Side-chain replacements in a minibinder against a glycosyltransferase 2-like domain-containing protein

The starting design is a 64-residue minibinder with five strands, modelled against a glycosyltransferase 2-like domain-containing protein, of which the sequence here may be one domain.

Starting design: RRRVLRLGYAARLRERSTDPNATGRVVPEFDDDGTLSLTYGDVVVSFDLNDDDDDVVRYFLIRV

Target: MPVISVIVPVYNVEKYLERCLDSIINQTLKNVEIICVNDGSTDNSINILKEYSSQIIIVNKENGGLSDARNKGLDYASAPYIAFVDSDDWIEETAFEEAYSAIEKYKTDFVCFGSQKVYEDGKTEI

The predicted pose of the binder on its target:
Amino acid sequence: MPVISVIVPVYNVEKYLERCLDSIINQTLKNVEIICVNDGSTDNSINILKEYSSQIIIVNKENGGLSDARNKGLDYASAPYIAFVDSDDWIEETAFEEAYSAIEKYKTDFVCFGSQKVYEDGKTEI
Amino acid sequence: RRRVLRLGYAARLRERSTDPNATGRVVPEFDDDGTLSLTYGDVVVSFDLNDDDDDVVRYFLIRV
């Protein structure tokens, strides 16, 4: 059973998509299901997704925008934890392990990390 | 490609809910502006995910 469902919205990101997917696959936390929502891409993105078909779940939909794609991905999530990763981005190899440990340590329902900056939109109390 | 990961924000929805019928899951939803809302019972927490720096990456993990 996966621990984390990762939702990746995909729209015309052929330049960056492999980097994004590789960063999720290479996470130190291994029990991850990857849900890629193809939001009607017209570039090579769909063929790249097919190359990863043994490692991801591909959801194809008509173009509806970023939020629509993210919300669609939630319908397919089966894990007790949910993450969102933008397909033009990548994540540090320890990102999920650190986030999971923080939730368990501080008994929260949500955590947000910055990769190079610390910002505070509220409180960080345990 | 190594970076320092720092906790920026955390939320406790289950702890703060006063709804006696709130026994389900935390429900995430994005609105048309890209705002993430988390709902549990009578508690709603929203995050403006707009980026002040185009190169900044933010990670979220939600316990549903």

The binder's first and fifth strands form backbone hydrogen bonds with the target strand that runs through Asp109, Phe110 and Cys112. Binder Leu61 lies among target Ile4, Tyr81, Ala99, Tyr100 and Ile103, and binder Phe30 rests against target Ser67, Arg70 and Phe84. Several hydrophobic binder side chains surround target Phe110, while binder Arg14 and Arg63 form salt bridges with target Asp109.

All structures and effects described here come from computational prediction, not measurement. Each step makes replacements in the incumbent, the best binder design so far, and is judged against it.

1. With Leu5Ile and Leu36Val, the binder likely ranks below the starting design. Leu5, in the first strand, touches target Glu92, Ala95, Glu98 and Ser115, whereas isoleucine meets only target Glu92 and Phe113. In the third strand, the shorter Val36 loses target Phe110. Either reduction in packing could account for the decline.

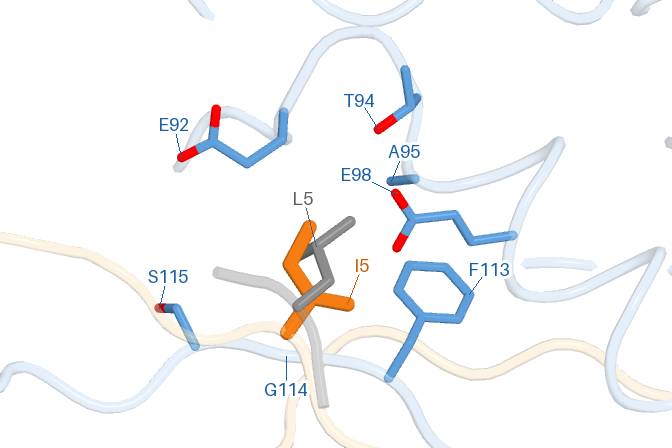
Leu5Ile is shown near target Glu92, Ala95 and Phe113, with the old side chain gray, the new one orange and target residues blue. Throughout, dashed lines are the polar contacts of just the one model drawn; some don't hold up in repeat predictions, and the text doesn't count them.

2. The variant carrying Arg12Ile and Tyr59Ile is predicted to be strongly destabilizing for binding. Loop residue 12 gives up a hydrogen bond to the backbone of target Tyr106 and moves from target Thr108 to Phe110. In the fifth strand, Ile59 keeps its backbone bond to target Phe113 but loses target Ala95 and Ser115. Binder Ala11 also loses its backbone bond to target Phe110, so both packing and strand pairing may suffer.

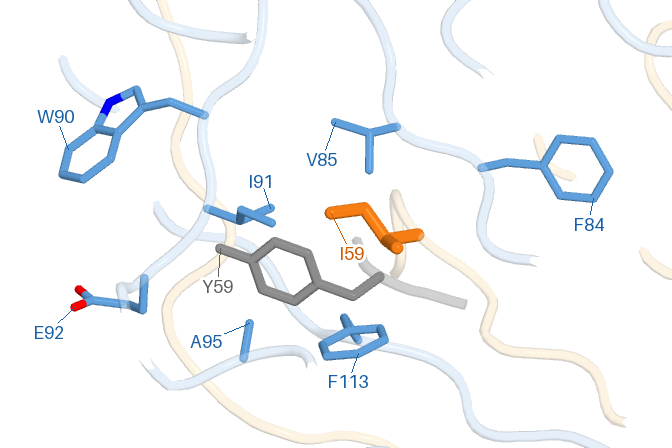
Tyr59Ile is shown with target Val85, Ile91, Ala95 and Phe113.

3. Introducing Arg6Thr, Val26Lys and Val56Trp gives a decline in predicted binding. Arg6 pairs through its backbone with target Gly114, but Thr6 only grazes target Cys112. In the loops, Lys26 loses valine's contact with target Asp109 despite its complementary charge, and Trp56 finds no lasting partner. Loosening of the first strand is one plausible cause.

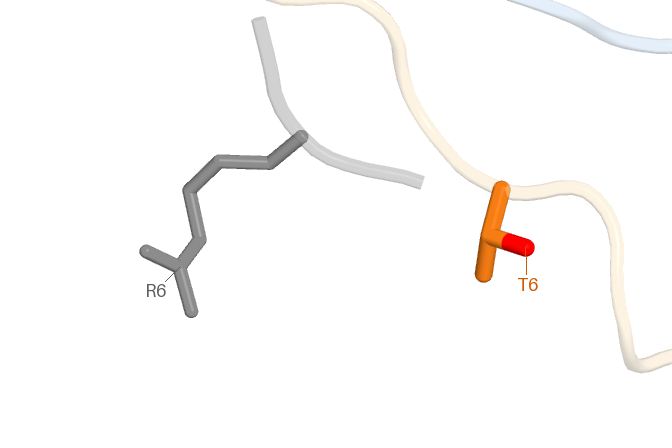
Arg6Thr is shown with the old binder laid onto the new pose and no target residue near enough to draw.

4. With Val26Pro and Phe30Ala, the binder is expected to rank below the incumbent. Pro26 still touches target Asp109. In the second strand, Ala30 stays against target Ser67 and Arg70 but no longer reaches target Phe84. The missing aromatic contact may matter, as may the accompanying loss of the salt bridge from binder Arg14 to target Asp109.

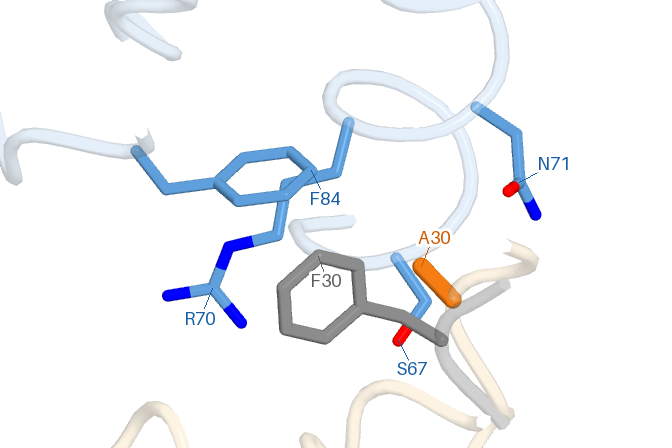
Phe30Ala is shown with target Ser67, Arg70, Asn71 and Phe84.

5. For Arg1Tyr, Ala10Asp and Leu38Trp, the computed verdict is destabilizing for binding. The pose shifts, and the binder's first residue leaves target Trp90 for Lys117 and Tyr119. Asp10 gains a backbone bond to target Cys112 but loses alanine's contact with target Thr108, while Trp38 remains on target Phe110. Binder Arg3, Leu5 and Leu7 also shed contacts, suggesting a less well seated first strand.

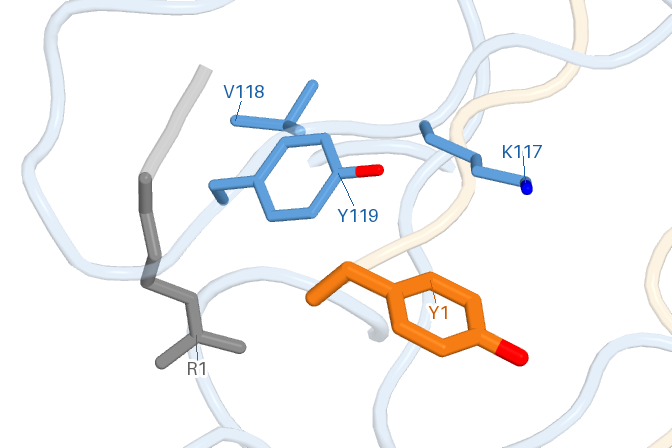
Arg1Tyr is shown near target Lys117, Val118 and Tyr119, with the old binder laid onto the new pose.

6. Introducing Leu13Met and Arg16Lys gives no appreciable shift in predicted binding. Met13 preserves leucine's contacts with target Asp109 and adds target Phe110, while position 16, in the same loop, engages the target with neither side chain. Gains and losses elsewhere may cancel. The starting design remains the incumbent.

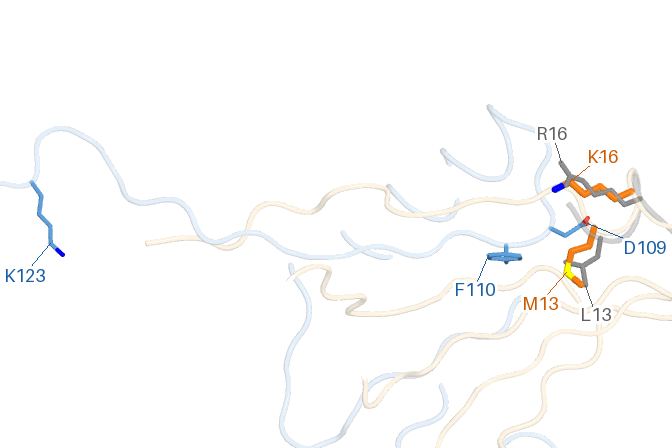
Leu13Met and Arg16Lys are shown with target Asp109, Phe110 and Lys123.

7. With Arg6Phe and Phe47Tyr, the binder likely ranks below the incumbent. Phe6 settles against target Glu98, Ala99, Ala102, Val111 and Phe113, but the backbone bond to target Gly114 disappears, as it does with threonine. Tyr47, in the fourth strand, keeps target Phe110. The added side-chain contact seems a poor exchange for the original strand pairing.

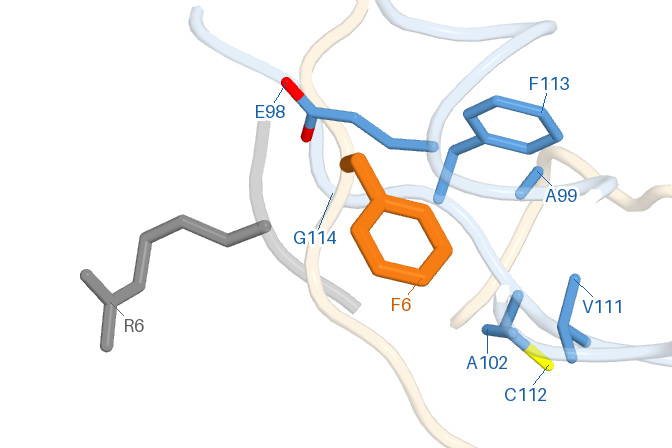
Arg6Phe is shown near target Glu98, Ala99, Val111 and Phe113, with the old binder laid onto the new pose.

8. The variant carrying Leu5Tyr and Gly8Met is predicted to be stabilizing for binding. Tyr5 hydrogen-bonds to the backbone of target Glu92, which a leucine side chain cannot do, and lies along target Phe113, Gly114 and Ser115. Met8 keeps glycine's backbone bond to target Cys112 and adds packing against target Phe113 and Gly114. Both plausibly reinforce the paired strand, and both are carried forward in the new incumbent.

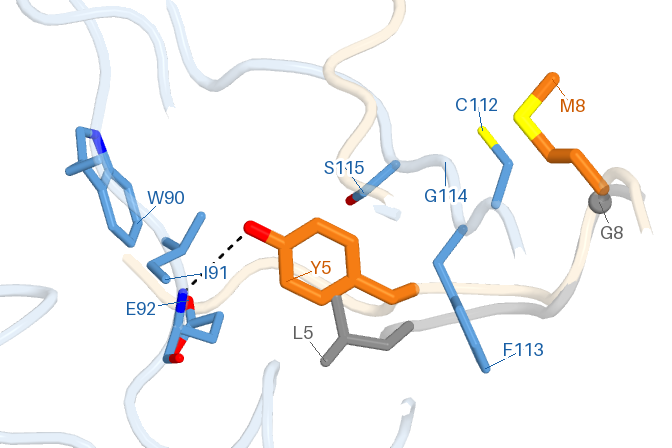
Leu5Tyr and Gly8Met are shown with target Glu92, Cys112, Phe113, Gly114 and Ser115.

9. Introducing Arg6His, Arg58Pro and Tyr59Leu gives an improvement in predicted binding. Unlike threonine or phenylalanine, His6 preserves the pairing with target Gly114, adding a further hydrogen bond to that backbone and contact with target Ser115. Pro58 touches target Cys112 more lightly than arginine does. Leu59 loses tyrosine's hydrogen bond to target Ala95 but, unlike isoleucine, stays in contact with that residue. The contributions cannot be separated, and all three replacements enter the incumbent.

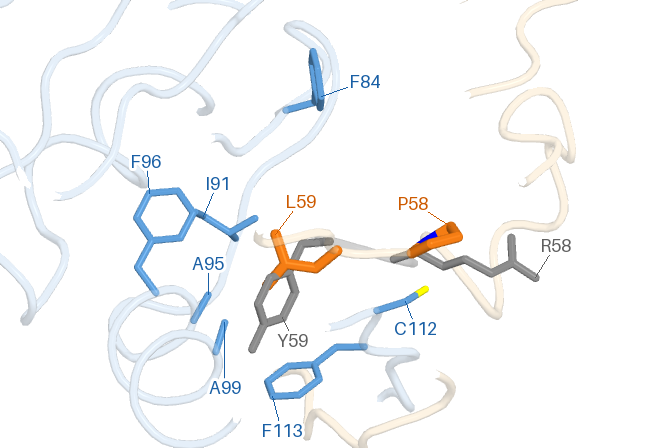
Tyr59Leu and Arg58Pro are shown with target Ile91, Ala95, Cys112 and Phe113.

10. With Ala10Leu and Phe30Asp, the binder is predicted to rank far below the incumbent. The variant cannot be placed reliably on the target, so its contacts are unknown. Leucine may be too large where Ala10 fits against target Thr108 and Val111, and aspartate would put a charge where an aromatic ring meets target Phe84.

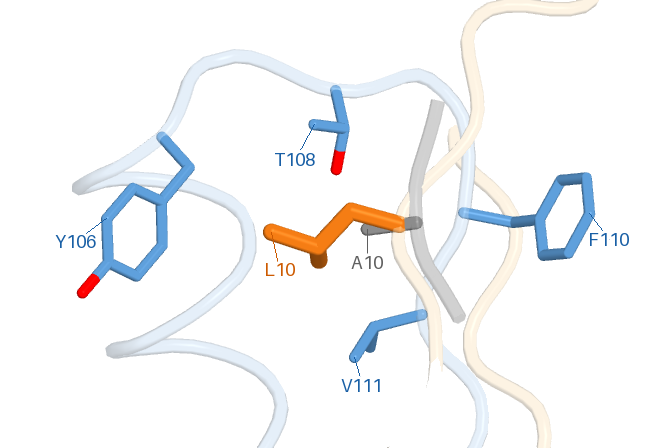
Ala10Leu is shown with target Tyr106, Thr108, Phe110 and Val111.

11. For Arg1Glu, Tyr5Leu and Val56Ile, the computed verdict is neutral for binding. Glu1 removes a positive charge from beside target Lys117 and rests on target Trp90, and Ile56 reaches target Gln116. Leu5, however, forfeits the hydrogen bond to target Glu92. Opposing effects may balance, and the incumbent stands.

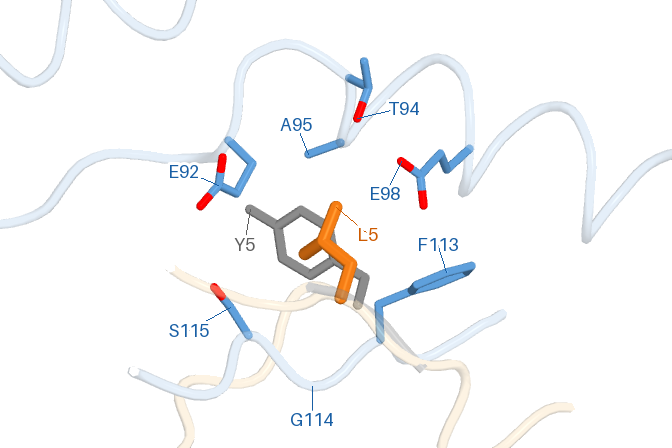
Tyr5Leu is shown with target Glu92, Ala95, Phe113 and Ser115.

12. Introducing Arg1Glu and Leu49Met improves predicted binding. Glu1 touches target Trp90 and Lys117, replacing a like-charge approach with a compatible one, although no salt bridge appears. Loop residue Met49 only brushes target Arg70, where leucine has no lasting contact. Relief of repulsion, this time with binder Tyr5 retained, is a plausible but unisolated cause. Both replacements are carried forward.

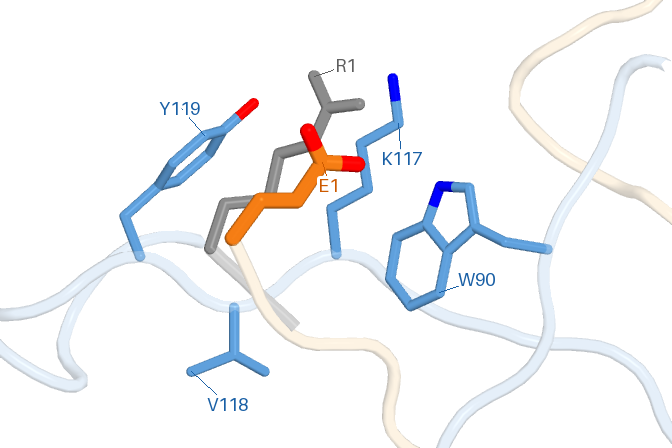
Arg1Glu is shown with target Trp90, Lys117, Val118 and Tyr119.

13. With Asp33Arg and Val56Ile, the binder likely ranks alongside the incumbent. Loop position 33 has no persistent target contact with either charge, which may explain why reversal is tolerated. Ile56 gains contact with target Ser115 without evident benefit, and neither replacement is kept.

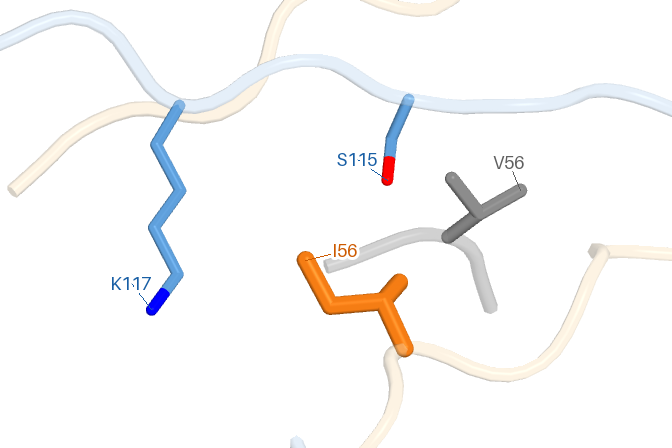
Val56Ile is shown near target Ser115 and Lys117, with the old binder laid onto the new pose.

14. The variant carrying Tyr5Leu, Glu29Arg and Asp32Asn is predicted to be destabilizing for binding. Leu5 touches the same target residues as tyrosine but lacks its hydrogen bond to target Glu92. Arg29 lies more fully against target Asn71, and position 32 still just skims target Ser67. The lost hydrogen bond is a reasonable explanation, consistent with step 11, although Arg29 may contribute.

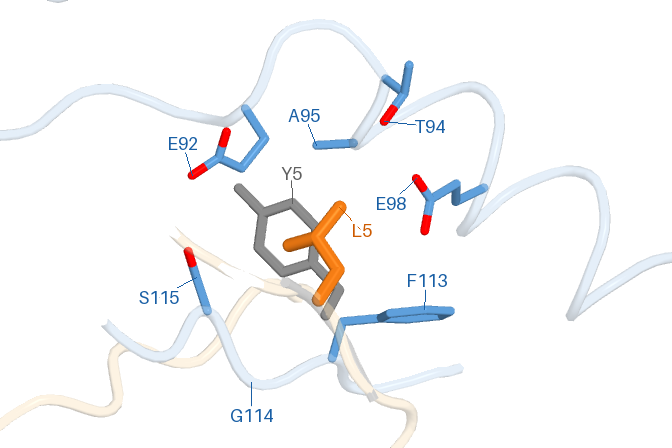
Tyr5Leu is shown among target Glu92, Ala95, Glu98, Phe113 and Ser115.

15. Introducing Asp32Asn and Val56Ile leaves predicted binding about the same. Asn32 keeps the marginal contact with target Ser67, and Ile56 again meets target Ser115. The incumbent stands, and the result suggests that the decline in step 14 arises at binder position 5 or 29.

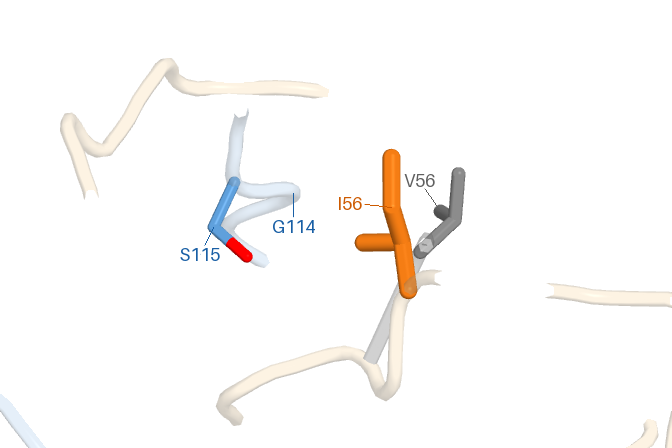
Val56Ile is shown with target Gly114 and Ser115.

16. With Leu61Trp and Ile62Val, the binder is expected to rank far below the incumbent. These fifth-strand positions keep their backbone bonds to target Val111 and Ile82, respectively. Trp61 retains leucine's neighbours and also reaches target Leu29, Ala83, Phe96 and Ile103, while binder Met8 loses packing with target Cys112 and binder Arg12 its hydrogen bond to target Lys107. The contacts do not readily explain so large a fall, though the bulky indole may crowd the pocket.

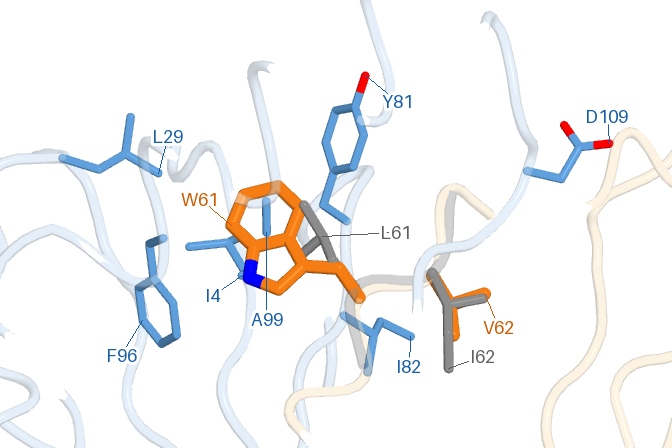
Leu61Trp and Ile62Val are shown with target Ile4, Leu29, Tyr81, Ile82, Phe96 and Ala99.

The best design overall comes from step 12 and carries Arg1Glu, Leu5Tyr, Arg6His, Gly8Met, Leu49Met, Arg58Pro and Tyr59Leu. Its interface is modelled with confidence, and its predicted binding is far better than that of the starting design.

Final design: ERRVYHLMYAARLRERSTDPNATGRVVPEFDDDGTLSLTYGDVVVSFDMNDDDDDVVPLFLIRV

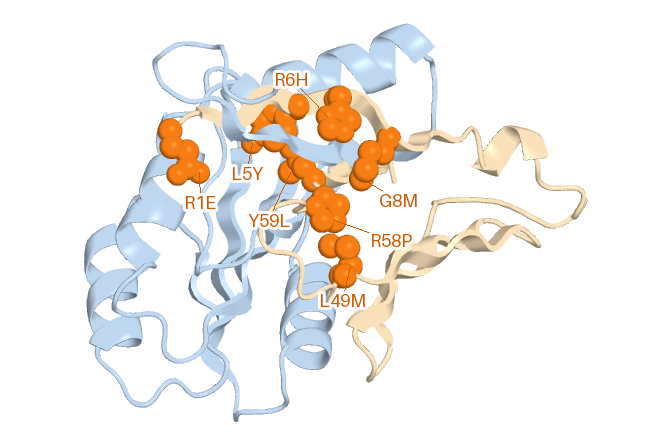
The final complex is shown with the target pale blue, the binder pale orange and side chains that differ from the start as orange spheres.

Against this target, the predictions favor a binder whose first and fifth strands keep their backbone pairing with the target strand, with side chains that add to it. In the binder's first strand, that means tyrosine at 5 to bond with target Glu92, histidine at 6 beside target Gly114, methionine at 8 over target Phe113, and a small residue at 10. In the fifth, it means leucine at 59 and 61 for the hydrophobic surface around target Ala95 and Ala99. The favored designs also keep an aromatic ring at binder position 30, hydrophobic cover for target Phe110, and arginines at 12, 14 and 63 near target residues 106 to 109. Glutamate appears preferable to arginine at binder position 1, beside target Lys117.

The predictions disfavor variants that break the pairing at binder position 6, put β-branched isoleucine at 5 or 59, add bulk or charge at 10, remove the ring at 30, or enlarge 61 to tryptophan. The replacements at binder positions 13, 16, 32 and 33, and isoleucine at 56, appear to matter little. Because every step combines replacements, these preferences for single positions remain inferences.